The binder covered a largely hydrophobic surface of the phospholipid/glycerol acyltransferase domain-containing protein from Actinomycetota, formed by an arginine-rich helix near the N terminus, neighboring helical segments and a loop bearing prolines and aromatic residues. All structures and binding outcomes described here were computed predictions, not measurements.

Target sequence: MRQQYSKPIKEVRSFRRNGRLLSAFTRIFAKVDAPKHVVTPDGEPFVLAANHRSFFDFIIAWKVLTELGLTCHCLIRADLFEKPIIGGWLKRNGCIAASKSTREEAENRAVALLGDGYSVAVMPEGRLVPEADRPEGVGQGRPGISRIATSANVCVLPVGLTGTESVWPMGKPFPLFAIPRPTVKIRFGDPIKFNSDDHIANVGIVMDEIKSLL

Starting 93-residue minibinder: LDDLSDDELFDIVKKLYLRIASNFYTTYSNYLDNGGDDPEELYEAAIKKFPDEFYGIKPPPSDDDDDDDDDDLEDLYDDLLNIFQFLFFFYFF

In silico complex, binder last:
Amino acid sequence: MRQQYSKPIKEVRSFRRNGRLLSAFTRIFAKVDAPKHVVTPDGEPFVLAANHRSFFDFIIAWKVLTELGLTCHCLIRADLFEKPIIGGWLKRNGCIAASKSTREEAENRAVALLGDGYSVAVMPEGRLVPEADRPEGVGQGRPGISRIATSANVCVLPVGLTGTESVWPMGKPFPLFAIPRPTVKIRFGDPIKFNSDDHIANVGIVMDEIKSLL
Amino acid sequence: LDDLSDDELFDIVKKLYLRIASNFYTTYSNYLDNGGDDPEELYEAAIKKFPDEFYGIKPPPSDDDDDDDDDDLEDLYDDLLNIFQFLFFFYFF
Repeated sequence: MRQQYSKPIKEVRSFRRNGRLLSAFTRIFAKVDAPKHVVTPDGEPFVLAANHRSFFDFIIAWKVLTELGLTCHCLIRADLFEKPIIGGWLKRNGCIAASKSTREEAENRAVALLGDGYSVAVMPEGRLVPEADRPEGVGQGRPGISRIATSANVCVLPVGLTGTESVWPMGKPFPLFAIPRPTVKIRFGDPIKFNSDDHIANVGIVMDEIKSLL
Repeated sequence: LDDLSDDELFDIVKKLYLRIASNFYTTYSNYLDNGGDDPEELYEAAIKKFPDEFYGIKPPPSDDDDDDDDDDLEDLYDDLLNIFQFLFFFYFF
């Protein structure tokens, strides 16, 4: 199924509007090295999988997806949804609250959205990964992405992000300004279709592909 | 929003960012200078201040109109407010 809808839902419209606003925001801080085209599953929804080094990853992925004409419902840690202003914004943009105690509910919601033709996004590492924990470029992935993708019978679209940590280092309250602006890079791999329910092995395949894109 | 060019949108977002960033740095610096060490207290103090700084671009008052075909000034204001609050406060959580 194409990522085109006859009448987009409110969350998709908000995602596209905010993606354009975030594109304007990133011009303050970074040069973005991104592809103009991406290979997606033909007419079908997918699970986008990205590494996670910086909060800037979320911003770059969102703006670039919008520029490519794609939308995703992102899994976001649940504690952010409890913030009175941030939580409303995340809900308006179709984000899915996820925590260890609500993992099954979040995964079921993601599978339901995929069944309705909407793509979802996951960062399989499940946290921001400090440099010490990613000596080969990525940290350890968690199996939830494989449970979602196999349950919904959809491909995973791997994404590699680099340079975002130089713009927004872990532990800083906001992005750093520098002259000249640093370059951040985003790359998309080919869609991965799993052929088994071995979730540990499947996550390993995804993480290896993300590593190759860095 | 749809009738703004990318460059026009950038100019608006940049101007607003610079104003908000200056006020956040002042609030954060004052909090630290007064011996503050509680991230949640800082967050609450800063968020109260941010709505005041956004009133300069306040949209006209409107009834609860849910017209999905329009790019309302209220929606633009809310999105800008939320984006900047998200970006400036994510560090504390």

Each mutant was made from and compared with the current lead, initially the starting design.

When the binder underwent L4M, Y17V and F93L, its complex was predicted to form about as readily. The hydrogen bond from position 4 to target R20 survived, as suits a backbone interaction, and V17 in helix 1 still met target F25, I28 and F29. Terminal L93 only grazed target R77 and L80, while binder F89 gained contacts that may have compensated. The mutations were not kept.

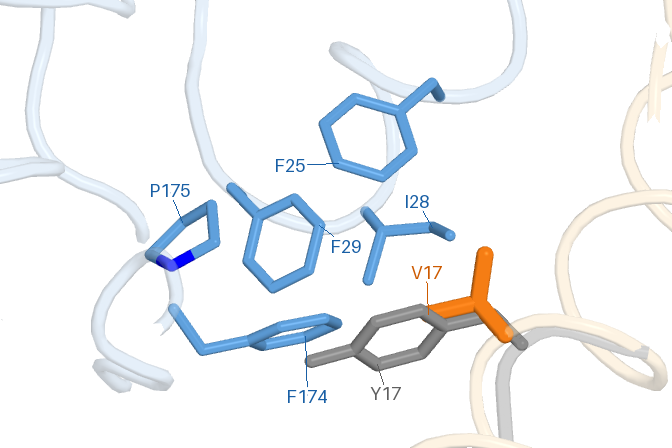
Binder Y17V beside target F25, I28 and F29, with the old side chain gray, the new one orange and target residues blue. These views use one predicted model apiece and draw its polar contacts as dashes; a bond that most other predictions lack is treated as absent in the text.

Under Y17F, predicted binding was essentially unaffected, and the lead stood. Without its hydroxyl, the ring still lay against target I28 and F29, though no longer F25, suggesting that this nonpolar patch had little use for the polar group.

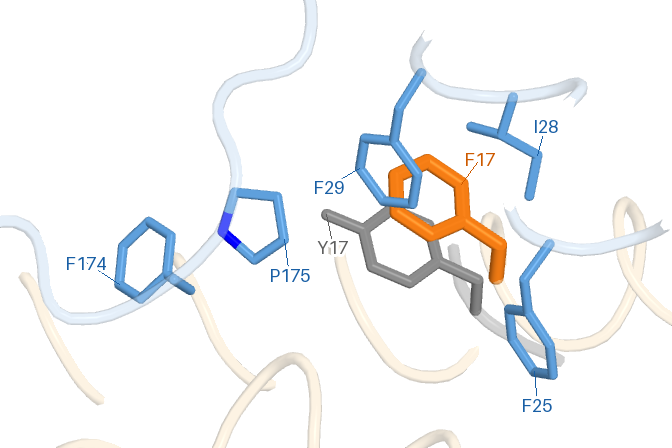
Y17F beside target F25, I28 and F29.

Introducing D68L and F86H into helix 3 left predicted affinity about the same, and neither was kept. L68 gave up salt bridges to target K10 and R13. The more polar H86 stayed against target I86 and W89 and exchanged F58 for F55. Neither original side chain appeared essential.

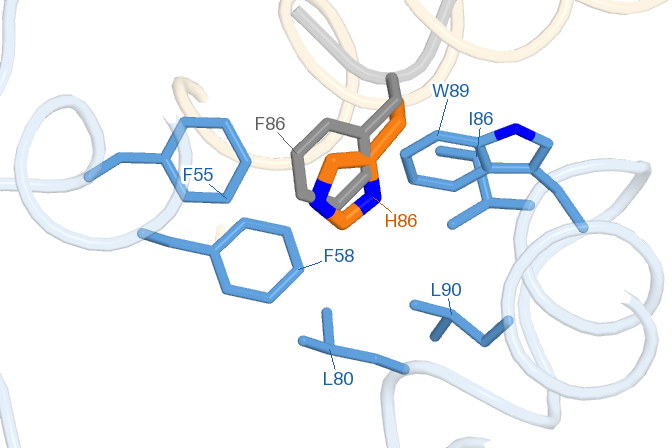
F86H among target F55, F58, I86 and W89.

With Y25H and L80F, the complex was expected to form about as readily, so the lead was unchanged. In helix 1, the smaller H25 largely withdrew from target F174, which binder Y17 now reached. In helix 3, position 80 switched from target L21 to F25. Hydrophobic contact seemed merely redistributed.

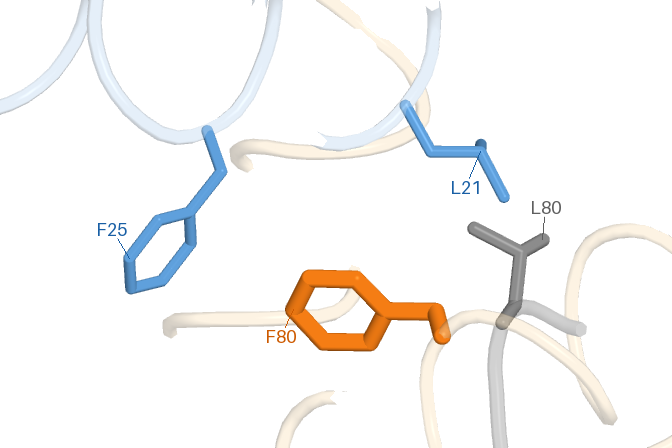
Binder L80F beside target L21 and F25.

Under F10V, D68W and F88W, predicted binding was far worse, and the mutant was discarded. F10 had rested on target R27 and I28, D68 had paired with target K10 and R13, and F88 had met target F174. The mutant could not be placed reliably, leaving the cause unresolved.

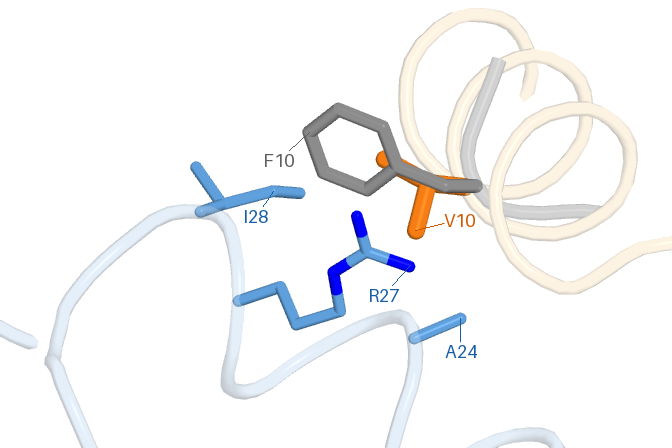
F10V with target A24, R27 and I28.

Introducing V13S, Y17F and L87F decreased predicted affinity, and the lead stood. The modelled arrangement was too uncertain to assign contacts. Since Y17F alone had been tolerated, plausible causes were polar serine facing target A24 and F25, or a bulky ring where leucine had fitted among target F25, I59 and W168.

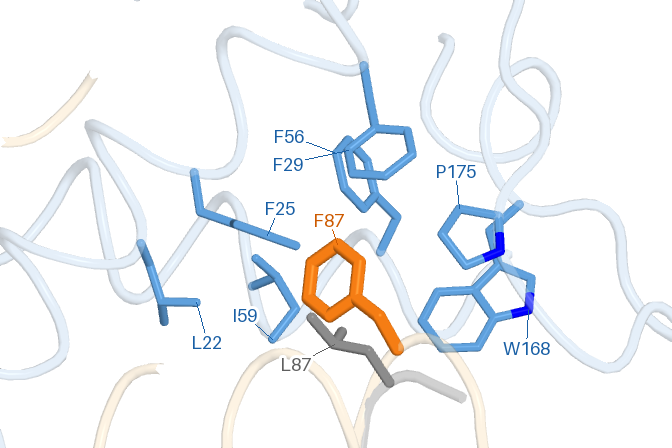
L87F with target F25, I59 and W168.

When the binder underwent L87I, its complex was predicted to form more readily, and this mutant became the current lead. Like leucine, isoleucine at this helix 3 position contacted target F25, I59 and W168. The contacts therefore did not explain the gain, although branching nearer the backbone may have fitted the site better.

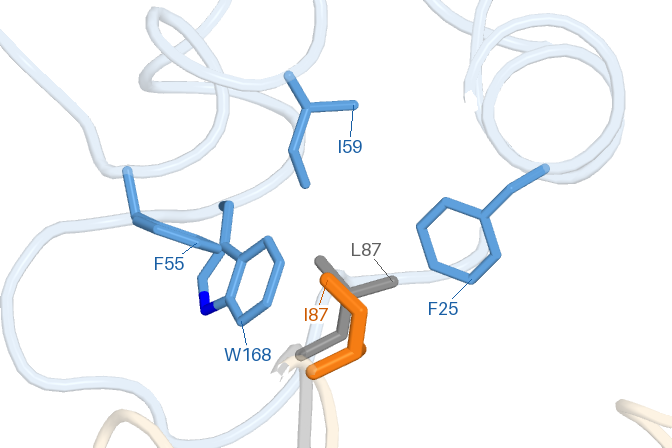
L87I among target F25, I59 and W168.

Under D6T and F10H, both in helix 1, modelled binding was worse, and neither was kept. T6 lost the salt bridge to target R20, although binder D2 formed one instead. H10 remained on target R27 and I28 and hydrogen-bonded to the A24 backbone. Either the lost charge or the less hydrophobic ring could have been responsible.

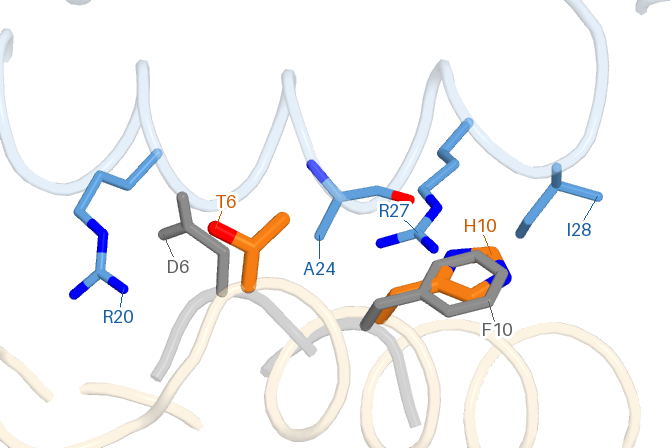
F10H and D6T beside target R20, A24, R27 and I28.

Introducing D75L, F89Y and F90Q into helix 3 increased predicted affinity, and all three joined L87I in the current lead. L75 replaced a salt bridge to target R17 with nonpolar contact. Whereas F89 had lacked a stable partner, Y89 settled against target L80, K83 and I86. Q90 retained target F55 but released L80. The newly engaged tyrosine offered a plausible explanation, but its effect was not isolated.

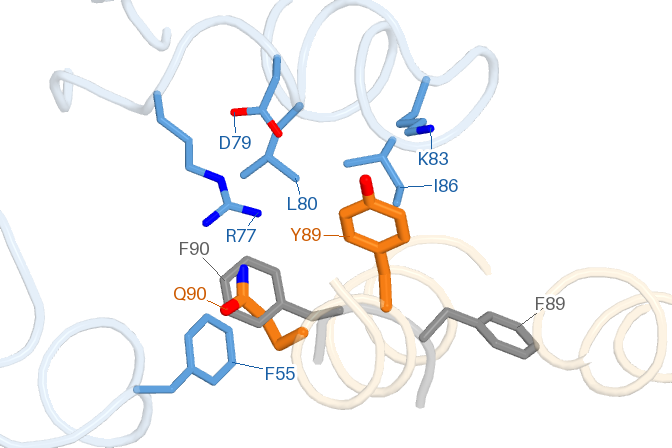
F89Y and F90Q near target F55, L80, K83 and I86.

With L4K, L75Y and F86M, the complex was expected to form about as readily, and the lead stood. K4 preserved the backbone hydrogen bond to target R20, and Y75 still lay along target R17. Flexible, nonpolar M86 kept target F55, F58, I86 and W89 while losing L80, apparently an adequate substitute for the ring.

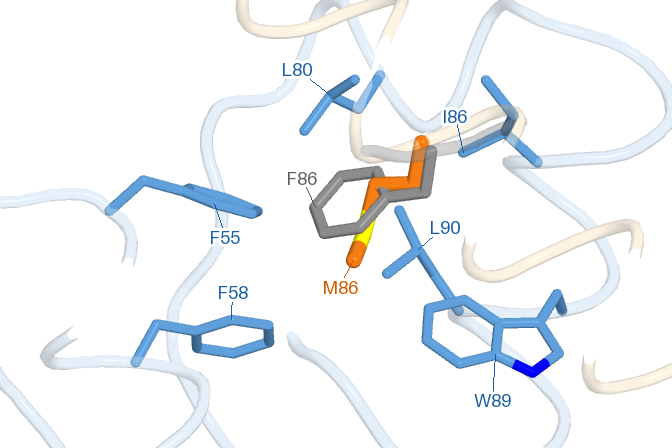
F86M among target F55, F58, I86 and W89.

Under F10H, K14V and Y91V, predicted binding was worse, and the mutant was dropped. H10 again bonded to the backbone of target A24, and V14 maintained contact with target I28. Near the end of helix 3, V91 reached target P173 but no longer G171 or K172. Reduced loop coverage or polarity at position 10 may have contributed.

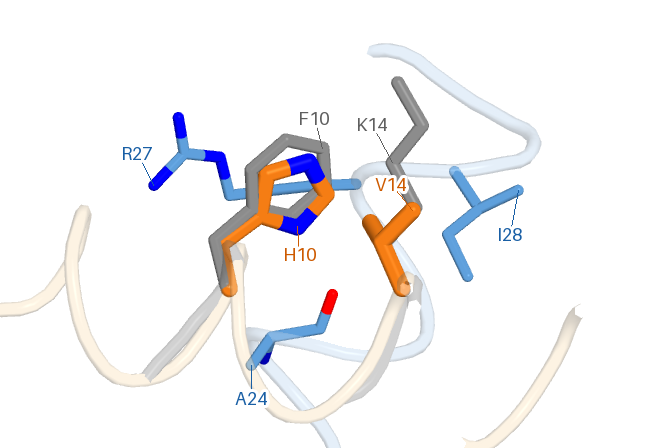
F10H and K14V beside target A24, R27 and I28.

Introducing F10W and I87V decreased computed affinity, and neither was retained. W10 added target A24 to its contacts and V87 added target P175, yet binder D7, K14 and Y17 parted from target R27, I28 and F25, respectively. The larger ring may have displaced helix 1, or valine may have underfilled its site.

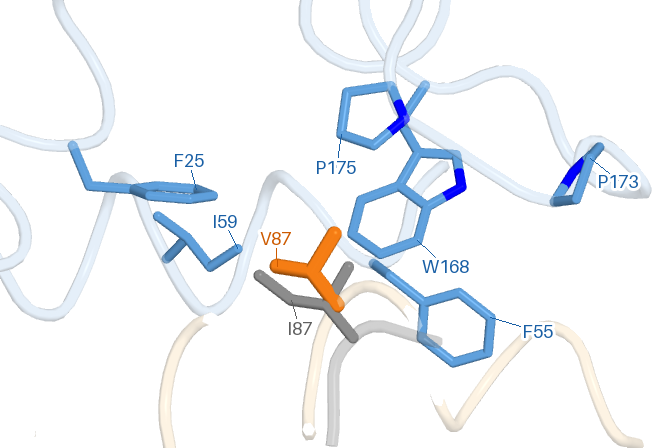
I87V among target F25, W168 and P175.

When the binder underwent P60E, its complex was predicted to form about as readily, and proline was retained. Neither residue at this loop position engaged the target consistently, which probably explained why added charge and flexibility mattered little.

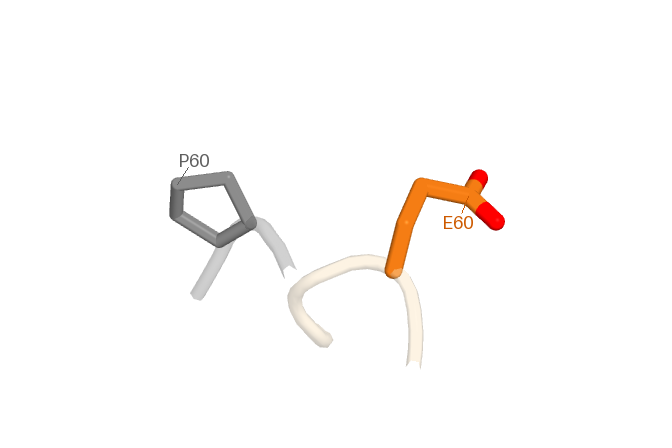
P60E, with the old binder overlaid on the new pose and no target residue near enough to draw.

Under F24V, L75Q and Q85W, modelled binding was essentially unaffected, leaving the lead in place. The shorter V24 in helix 1 scarcely reached target F174, while Q75 and W85 kept their respective target partners, R17 and I85. New contacts from binder Y43 to target P84 and I86 may have offset the losses.

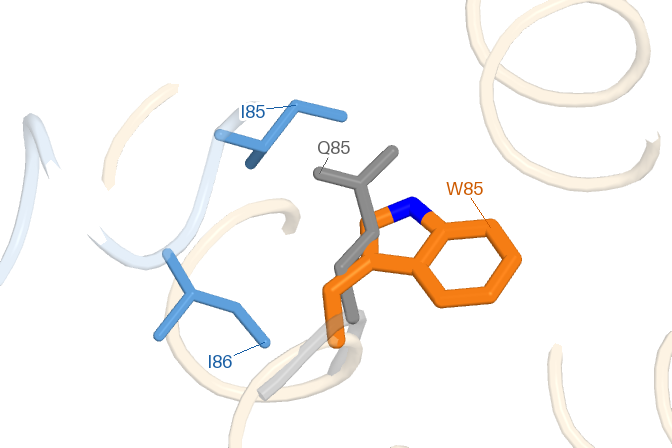
Q85W beside target I85 and I86.

Introducing A21K and F86L increased predicted affinity, and both entered the current lead. K21 in helix 1 contacted target F174, as alanine had, but offered the ring a longer aliphatic stem. The smaller L86 kept target F55, L80 and W89 while releasing F58 and I86. Hydrogen bonds also appeared from binder D79 to target W89 and from binder Y89 to target D79. Neither mutation could be credited separately.

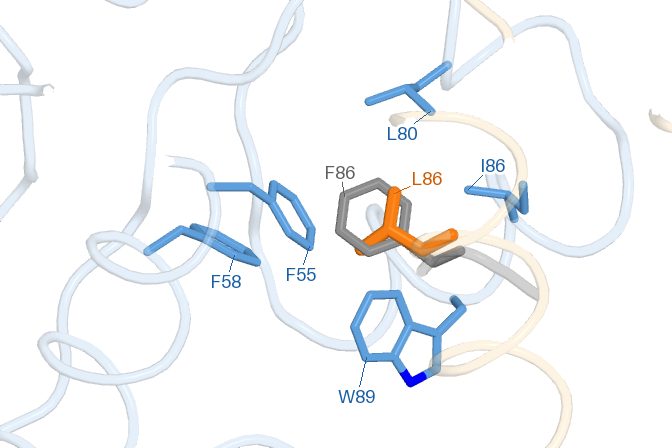
F86L among target F55, L80 and W89.

With K21L, the complex was expected to form less readily, so lysine stayed. Both side chains touched target F174, and the contacts did not account for the decline. Lysine's reach or charge may have mattered more than hydrophobicity.

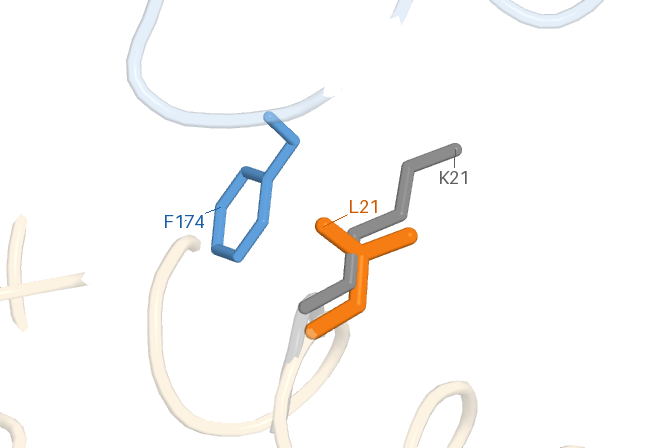
K21L beside target F174.

Under Y91V, predicted binding was far worse, and tyrosine was retained. Its ring had spanned target G171, K172 and P173, whereas valine reached only P173. Made alone, this mutation suggested that the loop needed a broad side chain lying across it, and that Y91V had contributed to the earlier triple mutant's decline.

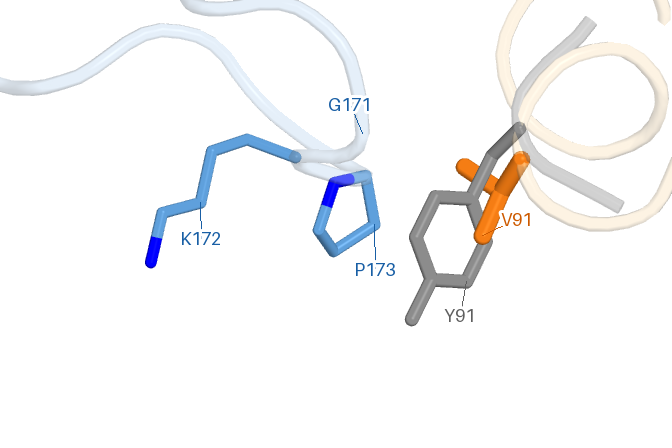
Y91V against target G171, K172 and P173.

Introducing F84L and Q90F into helix 3 greatly decreased predicted affinity, and both were rejected. L84 made only marginal contact with target F25, which phenylalanine had engaged, while F90 kept target F55 and regained L80. Loss of aromatic packing at position 84 was a plausible cause, but a preference for glutamine at position 90 could not be excluded.

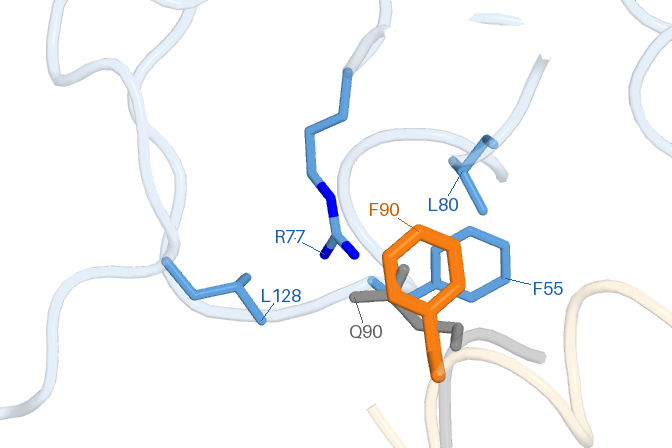
Q90F near target F55, R77, L80 and L128.

The best design overall carried A21K, D75L, F86L, L87I, F89Y and F90Q. It was predicted to bind far better than the starting design, with a confidently modelled interface.

Final sequence: LDDLSDDELFDIVKKLYLRIKSNFYTTYSNYLDNGGDDPEELYEAAIKKFPDEFYGIKPPPSDDDDDDDDDDLELLYDDLLNIFQLIFYQYFF

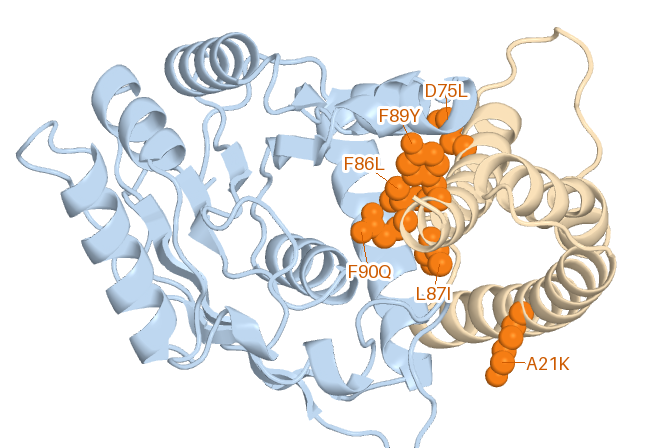
The final complex, with the target pale blue, the binder pale orange and side chains differing from the start as orange spheres.

Taken together, the predictions favored a binder that laid hydrophobic faces of helices 1 and 3 on the target, with acidic D6, D7 and D79 meeting its arginines. Single mutations supported isoleucine over leucine at position 87 against target F25 and W168, tyrosine over valine at 91 along target G171 to P173, and lysine over leucine at 21 beside target F174. Combined mutations less directly favored phenylalanine at 10 and 84, facing target I28 and F25 respectively, together with leucine at 86, tyrosine at 89 and glutamine at 90. Binder positions 4, 17, 60 and 75 tolerated variation. The predictions argued against shrinking position 91 and, more tentatively, against shrinking 84, resizing 87, replacing F10 or making 13 polar.